Engineer: The target is AmmeMemoRadiSam system protein A from a Myxococcales bacterium: MTRAAATPDEQVLLDVARQAIAARLEGRAFAPPQLPARFGDTPRAVFVTLREPSGELRGCIGRLEPSRPSLAHEIADSAVSAALEDPRFPPVSRQELDDLIVEISVLEPPEPARGLHDLDPKRYGVVVRSGHLRGVLLPDIQGVDTAEQQVNIARMKARVPPAAAYELERFRVRKVPGGA

The starting design is a 64-residue minibinder: MKVKYGEVDIEVYYDEEGNAILTLKDEEVTLTFKRKKGKRRPSPEIVLRDFLEDDEEDFELVKQ

Backbone model:
């Protein structure tokens, strides 16, 4: 599904990603900026996706848990990794960057889910937790059509056995469209 | 590549088109995922890491 355009606030996120890549390619330091207040201060995991003008994948790197103290830092790190460190593709060149489409997925903080009825694999990602074991699955994974499938995948990623007790959380993903 | 991941048996291999195939199996459930190839072929270890920790958006659940 393609959206028409990012909002002005969302464009700030896209600019962070693009500027971080450009700075790295030009050998400059980059200090991620303060973001519009509507995004808040909570650290969040992101995926940064780079596409060619045709729409074909050029790189995509992210994390399922936040690893940086702010959303802006997370975006900057993931953007550079998508451009330079995706093992499926050669590094992006400086001239190539100007033609690429940048997209961002922001994983919002999880909230408790009381059972499978609170889940919807198309709308929400899931976190399965049992003691120290934790597994995450994003929403809208092709072929994952039921909450039970979604939980089974996250459980296996967490190394939680089928018979063990576990807790569930759900989370939304904000998609920031790039291009057009 | 075949590895044990807790009680889950994981296998990663490539199909004839170069797509990565990742299978997860425990006592009760078997799941198979496919990730379309890029311009290069990552090692199976990287494919697994991407699925588990970093970059699962491009994976599709294909068979049970």
């Amino acid at each position: 599904m393609t959206r028409a355009a990012a909002t002005p606030d969302e464009q700030v996120l896209l600019d962070v990603a693009r500027q971080a890549i450009a700075a790295r390619l030009e050998g400059r330091a980059f200090a991620p900026p303060q973001l519009p207040a509507r995004f808040g201060d909570t650290p969040r995991a992101v995926f940064v996706t780079l596409r060619e003008p045709s729409g074909e994948l050029r790189g995509c790197i992210g994390r399922l848990e936040p690893s940086r103290p702010s959303l802006a830092h997370e975006i900057a790190d993931s953007a550079v990794s998508a451009a330079l460190e995706d093992p499926r593709f050669p590094p992006v060149s400086r001239q190539e960057l100007d033609d690429l489409i940048v997209e961002i997925s922001v994983l919002e903080p999880p909230e408790p889910a009381r059972g499978l009825h609170d889940l919807d694999p198309k709308r929400y990602g899931v976190v399965v937790r049992s003691g120290h074991l934790r597994g995450v699955l994003l929403p809208d994974i092709q072929g994952v059509d039921t909450a039970e499938q979604q939980v089974n995948i996250a459980r296996m990623k967490a190394r939680v056995p089928p018979a063990a007790a576990y807790e569930l959380e759900r989370f939304r993903v904000r998609k920031v469209p790039g291009g057009a | 590549m075949k590895v044990k991941y807790g009680e889950v048996d994981i296998e990663v291999y490539y199909d004839e088109e170069g797509n990565a195939i990742l299978t997860l199996k425990d006592e009760e459930v078997t799941l198979t995922f496919k990730r379309k190839k890029g311009k290069r072929r990552p090692s199976p270890e990287i494919v697994l890491r991407d699925f588990l920790e970093d970059d699962e958006e491009d994976f599709e659940l294909v068979k049970q």

What is the site like?

Analyst: The target offers a helix bearing Ile153, Met156 and Lys157, a hydrophobic patch around Leu138, and loops carrying Arg88 and Gln142. All structures and outcomes here are computed by comparing predicted interfaces, and none is measured. Each trial mutates the template, the best binder so far.

Engineer: Trial 1 changes arginine 35 to tryptophan and glutamate 56 to isoleucine. Arg35 lies against the target's like-charged Arg88, while Glu56 touches Leu64, Leu137 and Leu138 and pairs with Lys157. What happens?

Analyst: Predicted affinity falls. Trp35 finds no steady partner. Ile56 meets the target's Leu137 and Ile141 but gives up the salt bridge and a hydrogen bond to Leu138's backbone, which hydrophobic contact probably cannot repay.

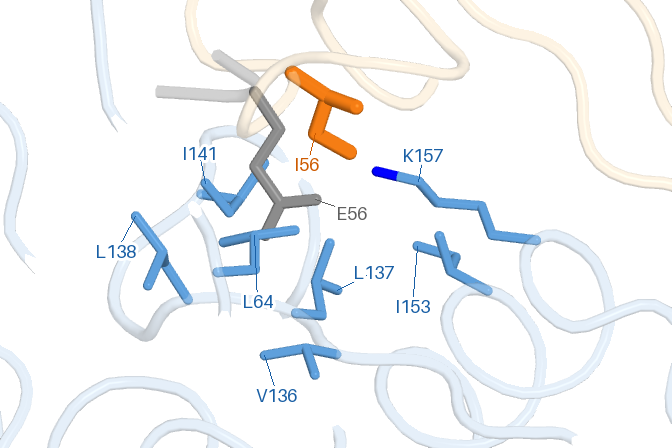
Glutamate 56 to isoleucine near target Leu137 and Lys157, with the old side chain gray, the new orange and target residues blue. Only one of the repeated predictions is pictured each time, with dashes for its possible hydrogen bonds; a bond that most other predictions lack is treated as absent in the text.

Engineer: Trial 2 takes tyrosine 5 to asparagine, glutamate 56 to aspartate and leucine 61 to isoleucine. Strand residue Tyr5 touches target Lys157 and Arg159; Leu61 rests on Gly143 and Val144, its backbone bonded to Gln142.

Analyst: This is expected to hurt. Ile61 keeps its contacts, but Asn5 stops packing on target Lys157, and Asp56 retains only the salt bridge. The shorter side chains probably cover too little surface.

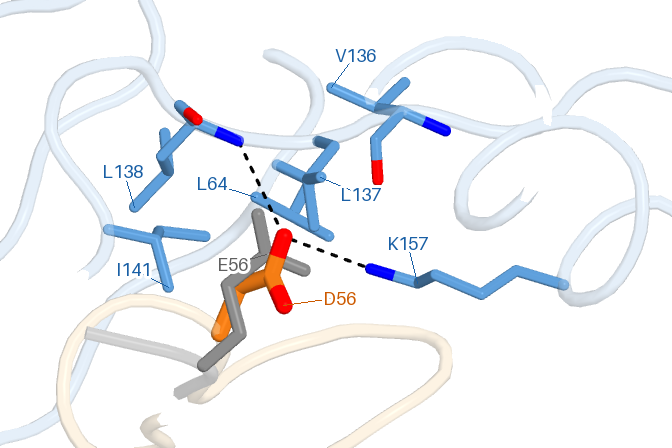
Glutamate 56 to aspartate beside target Leu138 and Lys157.

Engineer: Trial 3 pairs glutamate 60 to leucine with leucine 61 to isoleucine. Both loop residues meet the target's Gln142.

Analyst: Predicted affinity decreases sharply. Leu60 still touches that glutamine, but Ile61's backbone bond to it disappears. Isoleucine kept the bond in trial 2, so this combination may shift the loop.

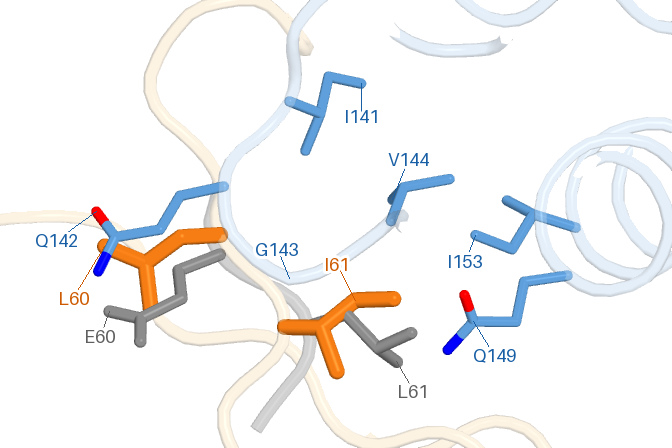
Glutamate 60 to leucine and leucine 61 to isoleucine by target Gln142 and Val144.

Engineer: Trial 4 tries glutamate 28 to lysine, glycine 38 to leucine and leucine 61 to methionine. Glu28 touches target Pro162, and Gly38 grazes Arg88 and Phe89.

Analyst: The prediction is essentially level. Lys28 keeps the proline contact, Leu38 has no steady partner, and Met61 additionally reaches target Gln149. Losses around the target's Arg88 may offset the gains.

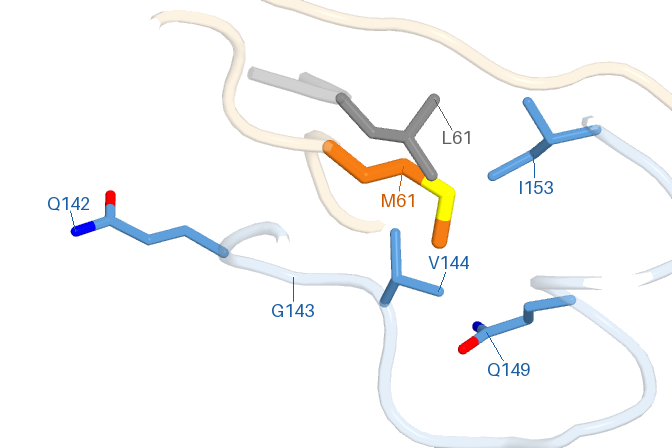
Leucine 61 to methionine near target Val144 and Gln149.

Engineer: Trial 5 makes leucine 31 to phenylalanine, arginine 40 to glutamate and leucine 61 to arginine. Strand residue Leu31 touches target Ile153 and Met156; loop residue Arg40 covers Arg88, Phe89 and Pro90.

Analyst: It comes out far behind in the prediction, without a reliable binding pose. A charge at binder position 61 may suit the target's Val144 poorly, but no single mutation can be blamed.

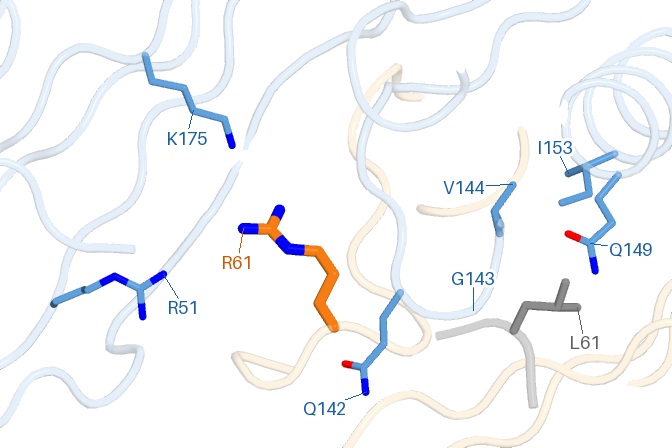
Leucine 61 to arginine, overlaid on the template's pose near target Val144 and Gln149.

Engineer: Trial 6 combines aspartate 26 to serine, lysine 39 to glutamate and glutamate 60 to histidine. Asp26 pairs with target Arg155, Lys39 touches Arg88 and Phe89, and Glu60 touches Gln142.

Analyst: Predicted affinity decreases. His60 keeps its contact, but Ser26 loses the salt bridge and Glu39 sits near the target's Glu52. Losing an attraction while adding a repulsion is the likely cost.

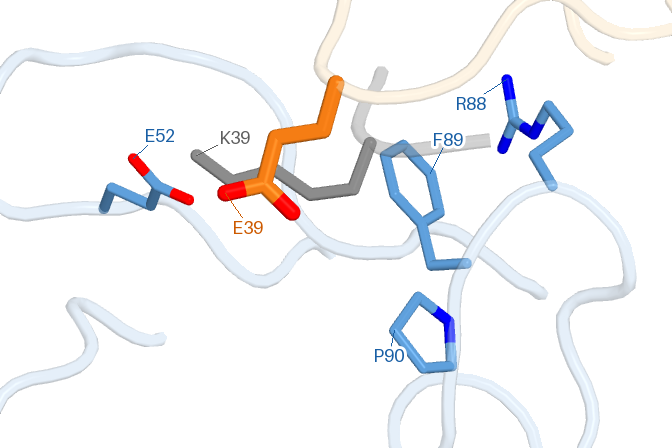
Lysine 39 to glutamate near target Glu52 and Arg88.

Engineer: What about trial 7, lysine 25 to arginine and glutamate 57 to leucine? Lys25 only brushes target Met156, while Glu57 touches Leu138 and pairs with Lys175.

Analyst: The pair is expected to hurt badly. No dependable pose emerges, so contacts cannot explain why.

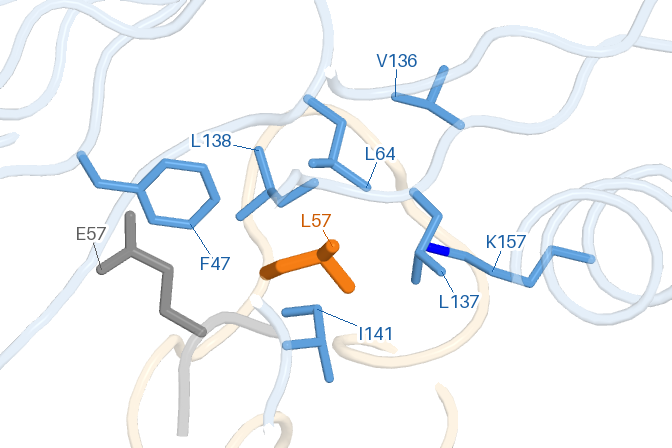
Glutamate 57 to leucine, overlaid on the template's pose near target Leu138.

Engineer: Trial 8 changes three strand residues: tyrosine 5 to isoleucine, phenylalanine 33 to leucine and arginine 35 to glutamine. They touch target Lys157, Ile153 and Arg88, respectively.

Analyst: The variant comes out behind in the prediction. Ile5 keeps only target Arg159, losing the hydrogen bond to Lys157's backbone, and Leu33 and Gln35 scarcely reach their partners. The aromatic rings probably fit this helix better.

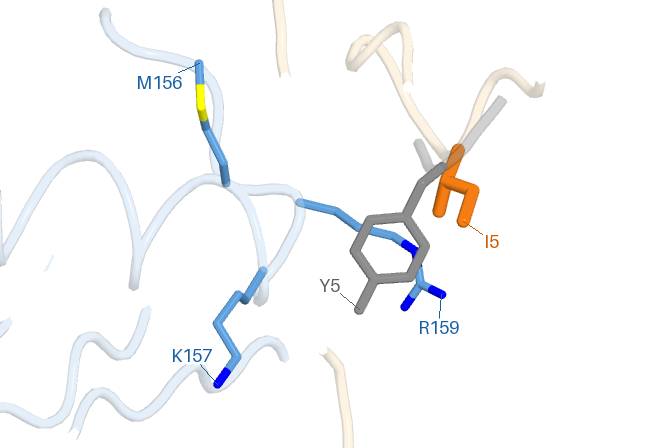
Tyrosine 5 to isoleucine beside target Lys157 and Arg159.

Engineer: Trial 9 has tyrosine 5 to tryptophan and arginine 40 to tyrosine. Tyr5 bonds to target Lys157's backbone, and Arg40's backbone bonds to Arg88's.

Analyst: Predicted affinity rises, and both mutations enter the template. Trp5 hydrogen-bonds to the backbones of target Met156 and Lys157. Tyr40 loses the Arg88 bond but lies on Phe89 and Pro90. A ring plausibly suits those nonpolar partners, though either mutation could supply the gain.

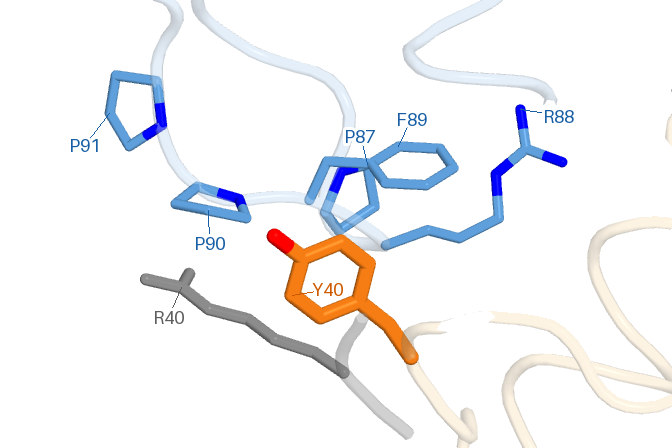
Arginine 40 to tyrosine against target Phe89 and Pro90.

Engineer: Trial 10 makes aspartate 50 to alanine, aspartate 54 to asparagine and aspartate 55 to glycine. Helix residue Asp50 grazes target Arg88, Asp54 touches Leu64 and pairs with Lys157, and Asp55 pairs with Arg88.

Analyst: Predicted affinity increases greatly despite two lost salt bridges, and all three are carried forward. Ala50 packs against target Arg88, which Gly55 only skims. Asn54 touches Phe47 and Leu64 and bonds to Val136's backbone. A neutral amide may be easier to bury there, and thinning this acidic stretch may reduce internal repulsion.

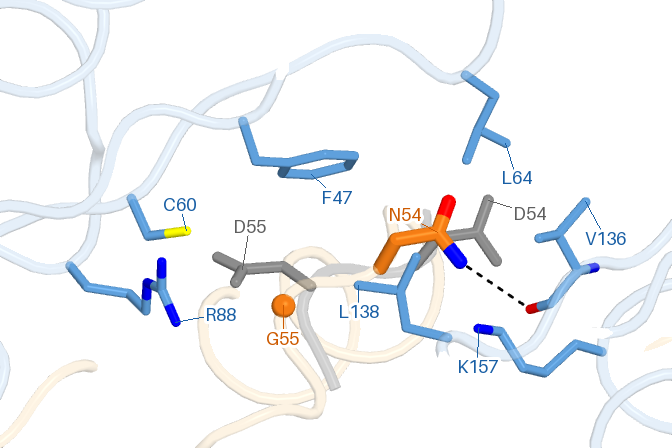
Aspartate 54 to asparagine and aspartate 55 to glycine among target Phe47, Arg88 and Val136.

Engineer: Trial 11 tries glutamate 27 to aspartate and alanine 50 to serine. Glu27 touches target Pro162, and Ala50 touches Arg88.

Analyst: Predicted affinity falls. Neither replacement holds a steady contact. Aspartate may be too short, and serine too polar for the packing alanine provides.

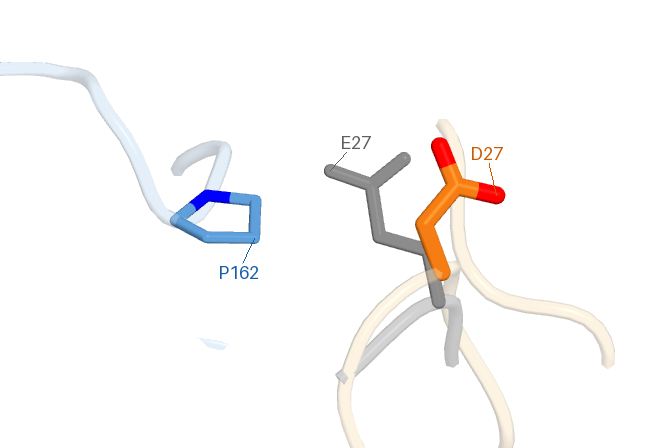
Glutamate 27 to aspartate near target Pro162.

Engineer: Trial 12 takes aspartate 58 to serine, phenylalanine 59 to leucine and leucine 61 to alanine. Asp58 touches target Leu57, Phe59 brushes Ile141 and Gln142, and Leu61 now reaches Gln149 as well as Val144.

Analyst: This comes out far behind in the prediction. Ser58 and Leu59 change few contacts. Ala61 keeps the backbone bond but loses target Val144 and Gln149, suggesting that bulk matters, though the other mutations may contribute.

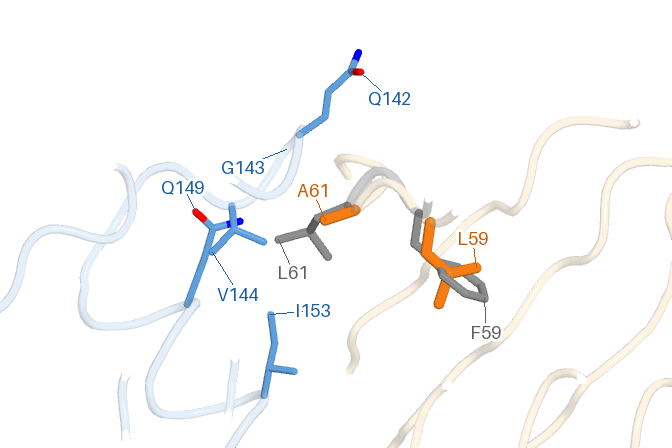
Phenylalanine 59 to leucine and leucine 61 to alanine near target Gln142 and Val144.

Engineer: Trial 13 combines glutamate 27 to glutamine, glutamate 60 to aspartate and leucine 61 to methionine. The first touches target Pro162, the others Gln142.

Analyst: Predicted affinity falls steeply, and the pose is uncertain. Met61 appeared in the level result of trial 4, so suspicion leans toward the other mutations or the combination.

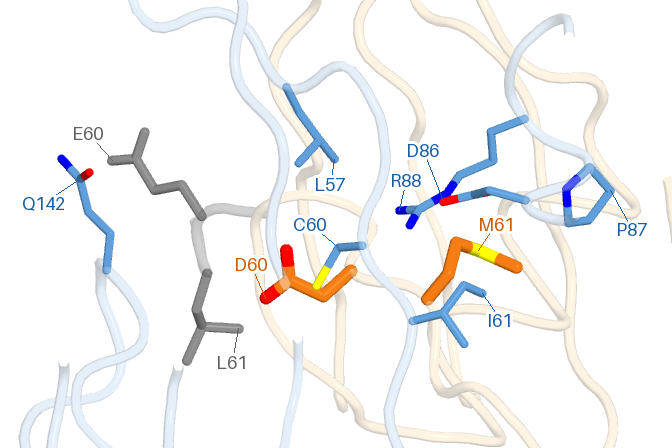
Glutamate 60 to aspartate and leucine 61 to methionine, overlaid on the template's pose with target Arg88 and Gln142.

Engineer: Trial 14 makes tryptophan 5 to phenylalanine, valine 8 to tyrosine and asparagine 54 to aspartate. Trp5 and Asn54 bond to the backbones of target Lys157 and Val136, respectively, and Val8 touches Met156.

Analyst: The set is expected to hurt considerably. Tyr8 gains contacts around target Val160 and Asp54 regains the Lys157 salt bridge, yet both original backbone bonds vanish, as does binder Asp26's pairing with target Arg155. Phenylalanine and aspartate side chains lack hydrogen-bond donors, which may explain part of the loss.

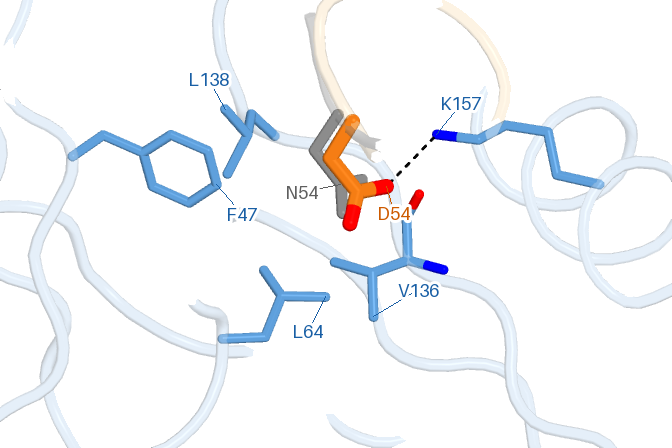
Asparagine 54 to aspartate near target Val136 and Lys157.

Engineer: Trial 15 is glycine 38 to asparagine with leucine 61 to isoleucine. Gly38 grazes the target's Glu56, and Leu61 spans Gln142 to Val144, plus Gln149.

Analyst: Predicted affinity hardly moves, and the template stays. Asn38 bonds to target Leu57's backbone, while Ile61 keeps its Gln142 bond but loses Val144 and Gln149. These may cancel, so losing those two contacts need not be decisive.

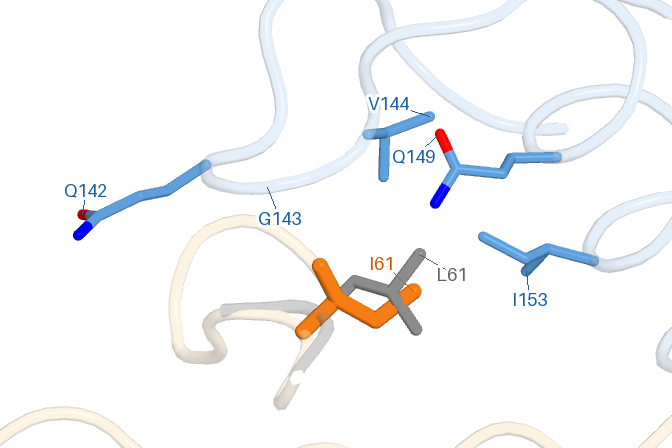
Leucine 61 to isoleucine near target Gly143 and Val144.

Engineer: Trial 16 changes valine 29 to phenylalanine, leucine 31 to phenylalanine and glutamate 57 to proline. Val29 touches target Asn152 and Met156, Leu31 touches Asn152 and Ile153, and Glu57 pairs with Lys175.

Analyst: It comes out ahead in the prediction and becomes the template. Phe29 keeps target Asn152, Phe31 spans Gln149, Asn152, Ile153 and Met156, and Pro57 trades the salt bridge for packing on Leu57 and Cys60. Broader coverage of the helix may help, although Phe31 also appeared in trial 5, so context matters.

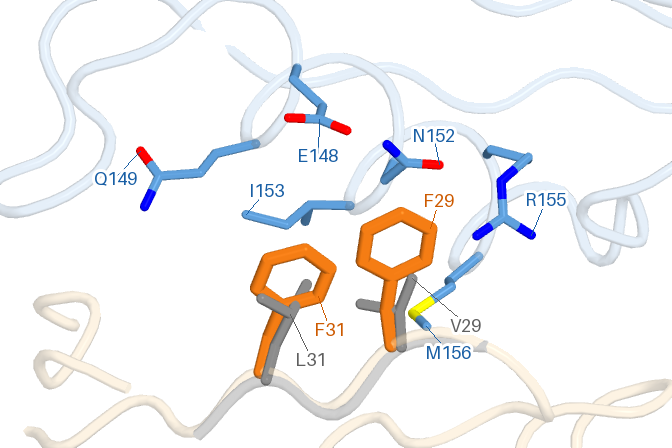
Valine 29 to phenylalanine and leucine 31 to phenylalanine along target Asn152, Ile153 and Met156.

Engineer: Trial 17 tries phenylalanine 33 to threonine, asparagine 54 to glutamate and glutamate 56 to aspartate. Phe33 touches target Ile153, Asn54 now meets Phe47, Leu138 and Lys157, and Glu56 now pairs with Arg88.

Analyst: Predicted affinity decreases sharply, leaving no trustworthy pose. Removing a ring and putting charge beside the hydrophobic patch are plausible causes.

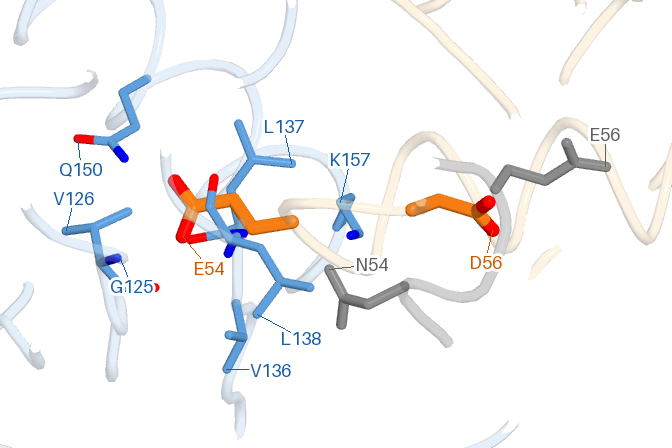
Asparagine 54 to glutamate and glutamate 56 to aspartate, overlaid on the template's pose near target Leu138 and Lys157.

Engineer: Which design is best overall?

Analyst: The one carrying the mutations of trials 9, 10 and 16, far ahead of the start in the prediction and with a confidently modelled interface: MKVKWGEVDIEVYYDEEGNAILTLKDEEFTFTFKRKKGKYRPSPEIVLRAFLENGEPDFELVKQ

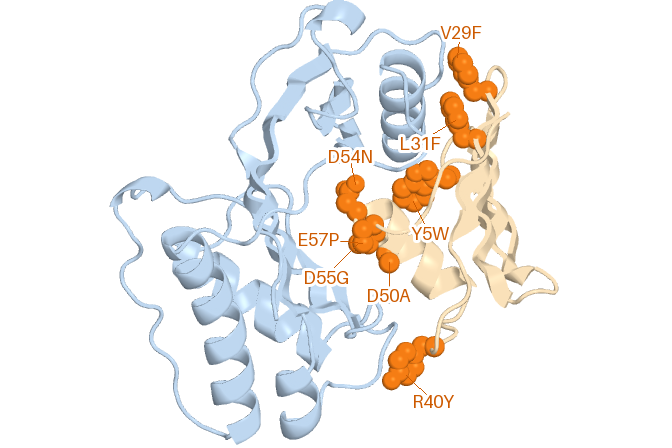
The final complex, target pale blue and binder pale orange, with side chains that differ from the start as orange spheres.

Engineer: What does this target want from a binder?

Analyst: The predictions favor aromatic rings at binder positions 29, 31 and 33 along the target's Gln149 to Met156, tryptophan at 5 by Lys157, and tyrosine at 40 on Phe89 and Pro90. They favor neutral asparagine at 54 beside target Phe47, small residues at 50 and 55 near Arg88, and proline at 57. Binder Asp26 and Glu56 supply salt bridges to target Arg155 and Arg88, and a sizeable hydrophobic residue at 61 accompanies the backbone bond to Gln142.

They disfavor acids at binder positions 39 and 54, shrinking 5, 33 or 56, and alanine or arginine at 61. Because mutations always come in groups here, each preference remains an inference.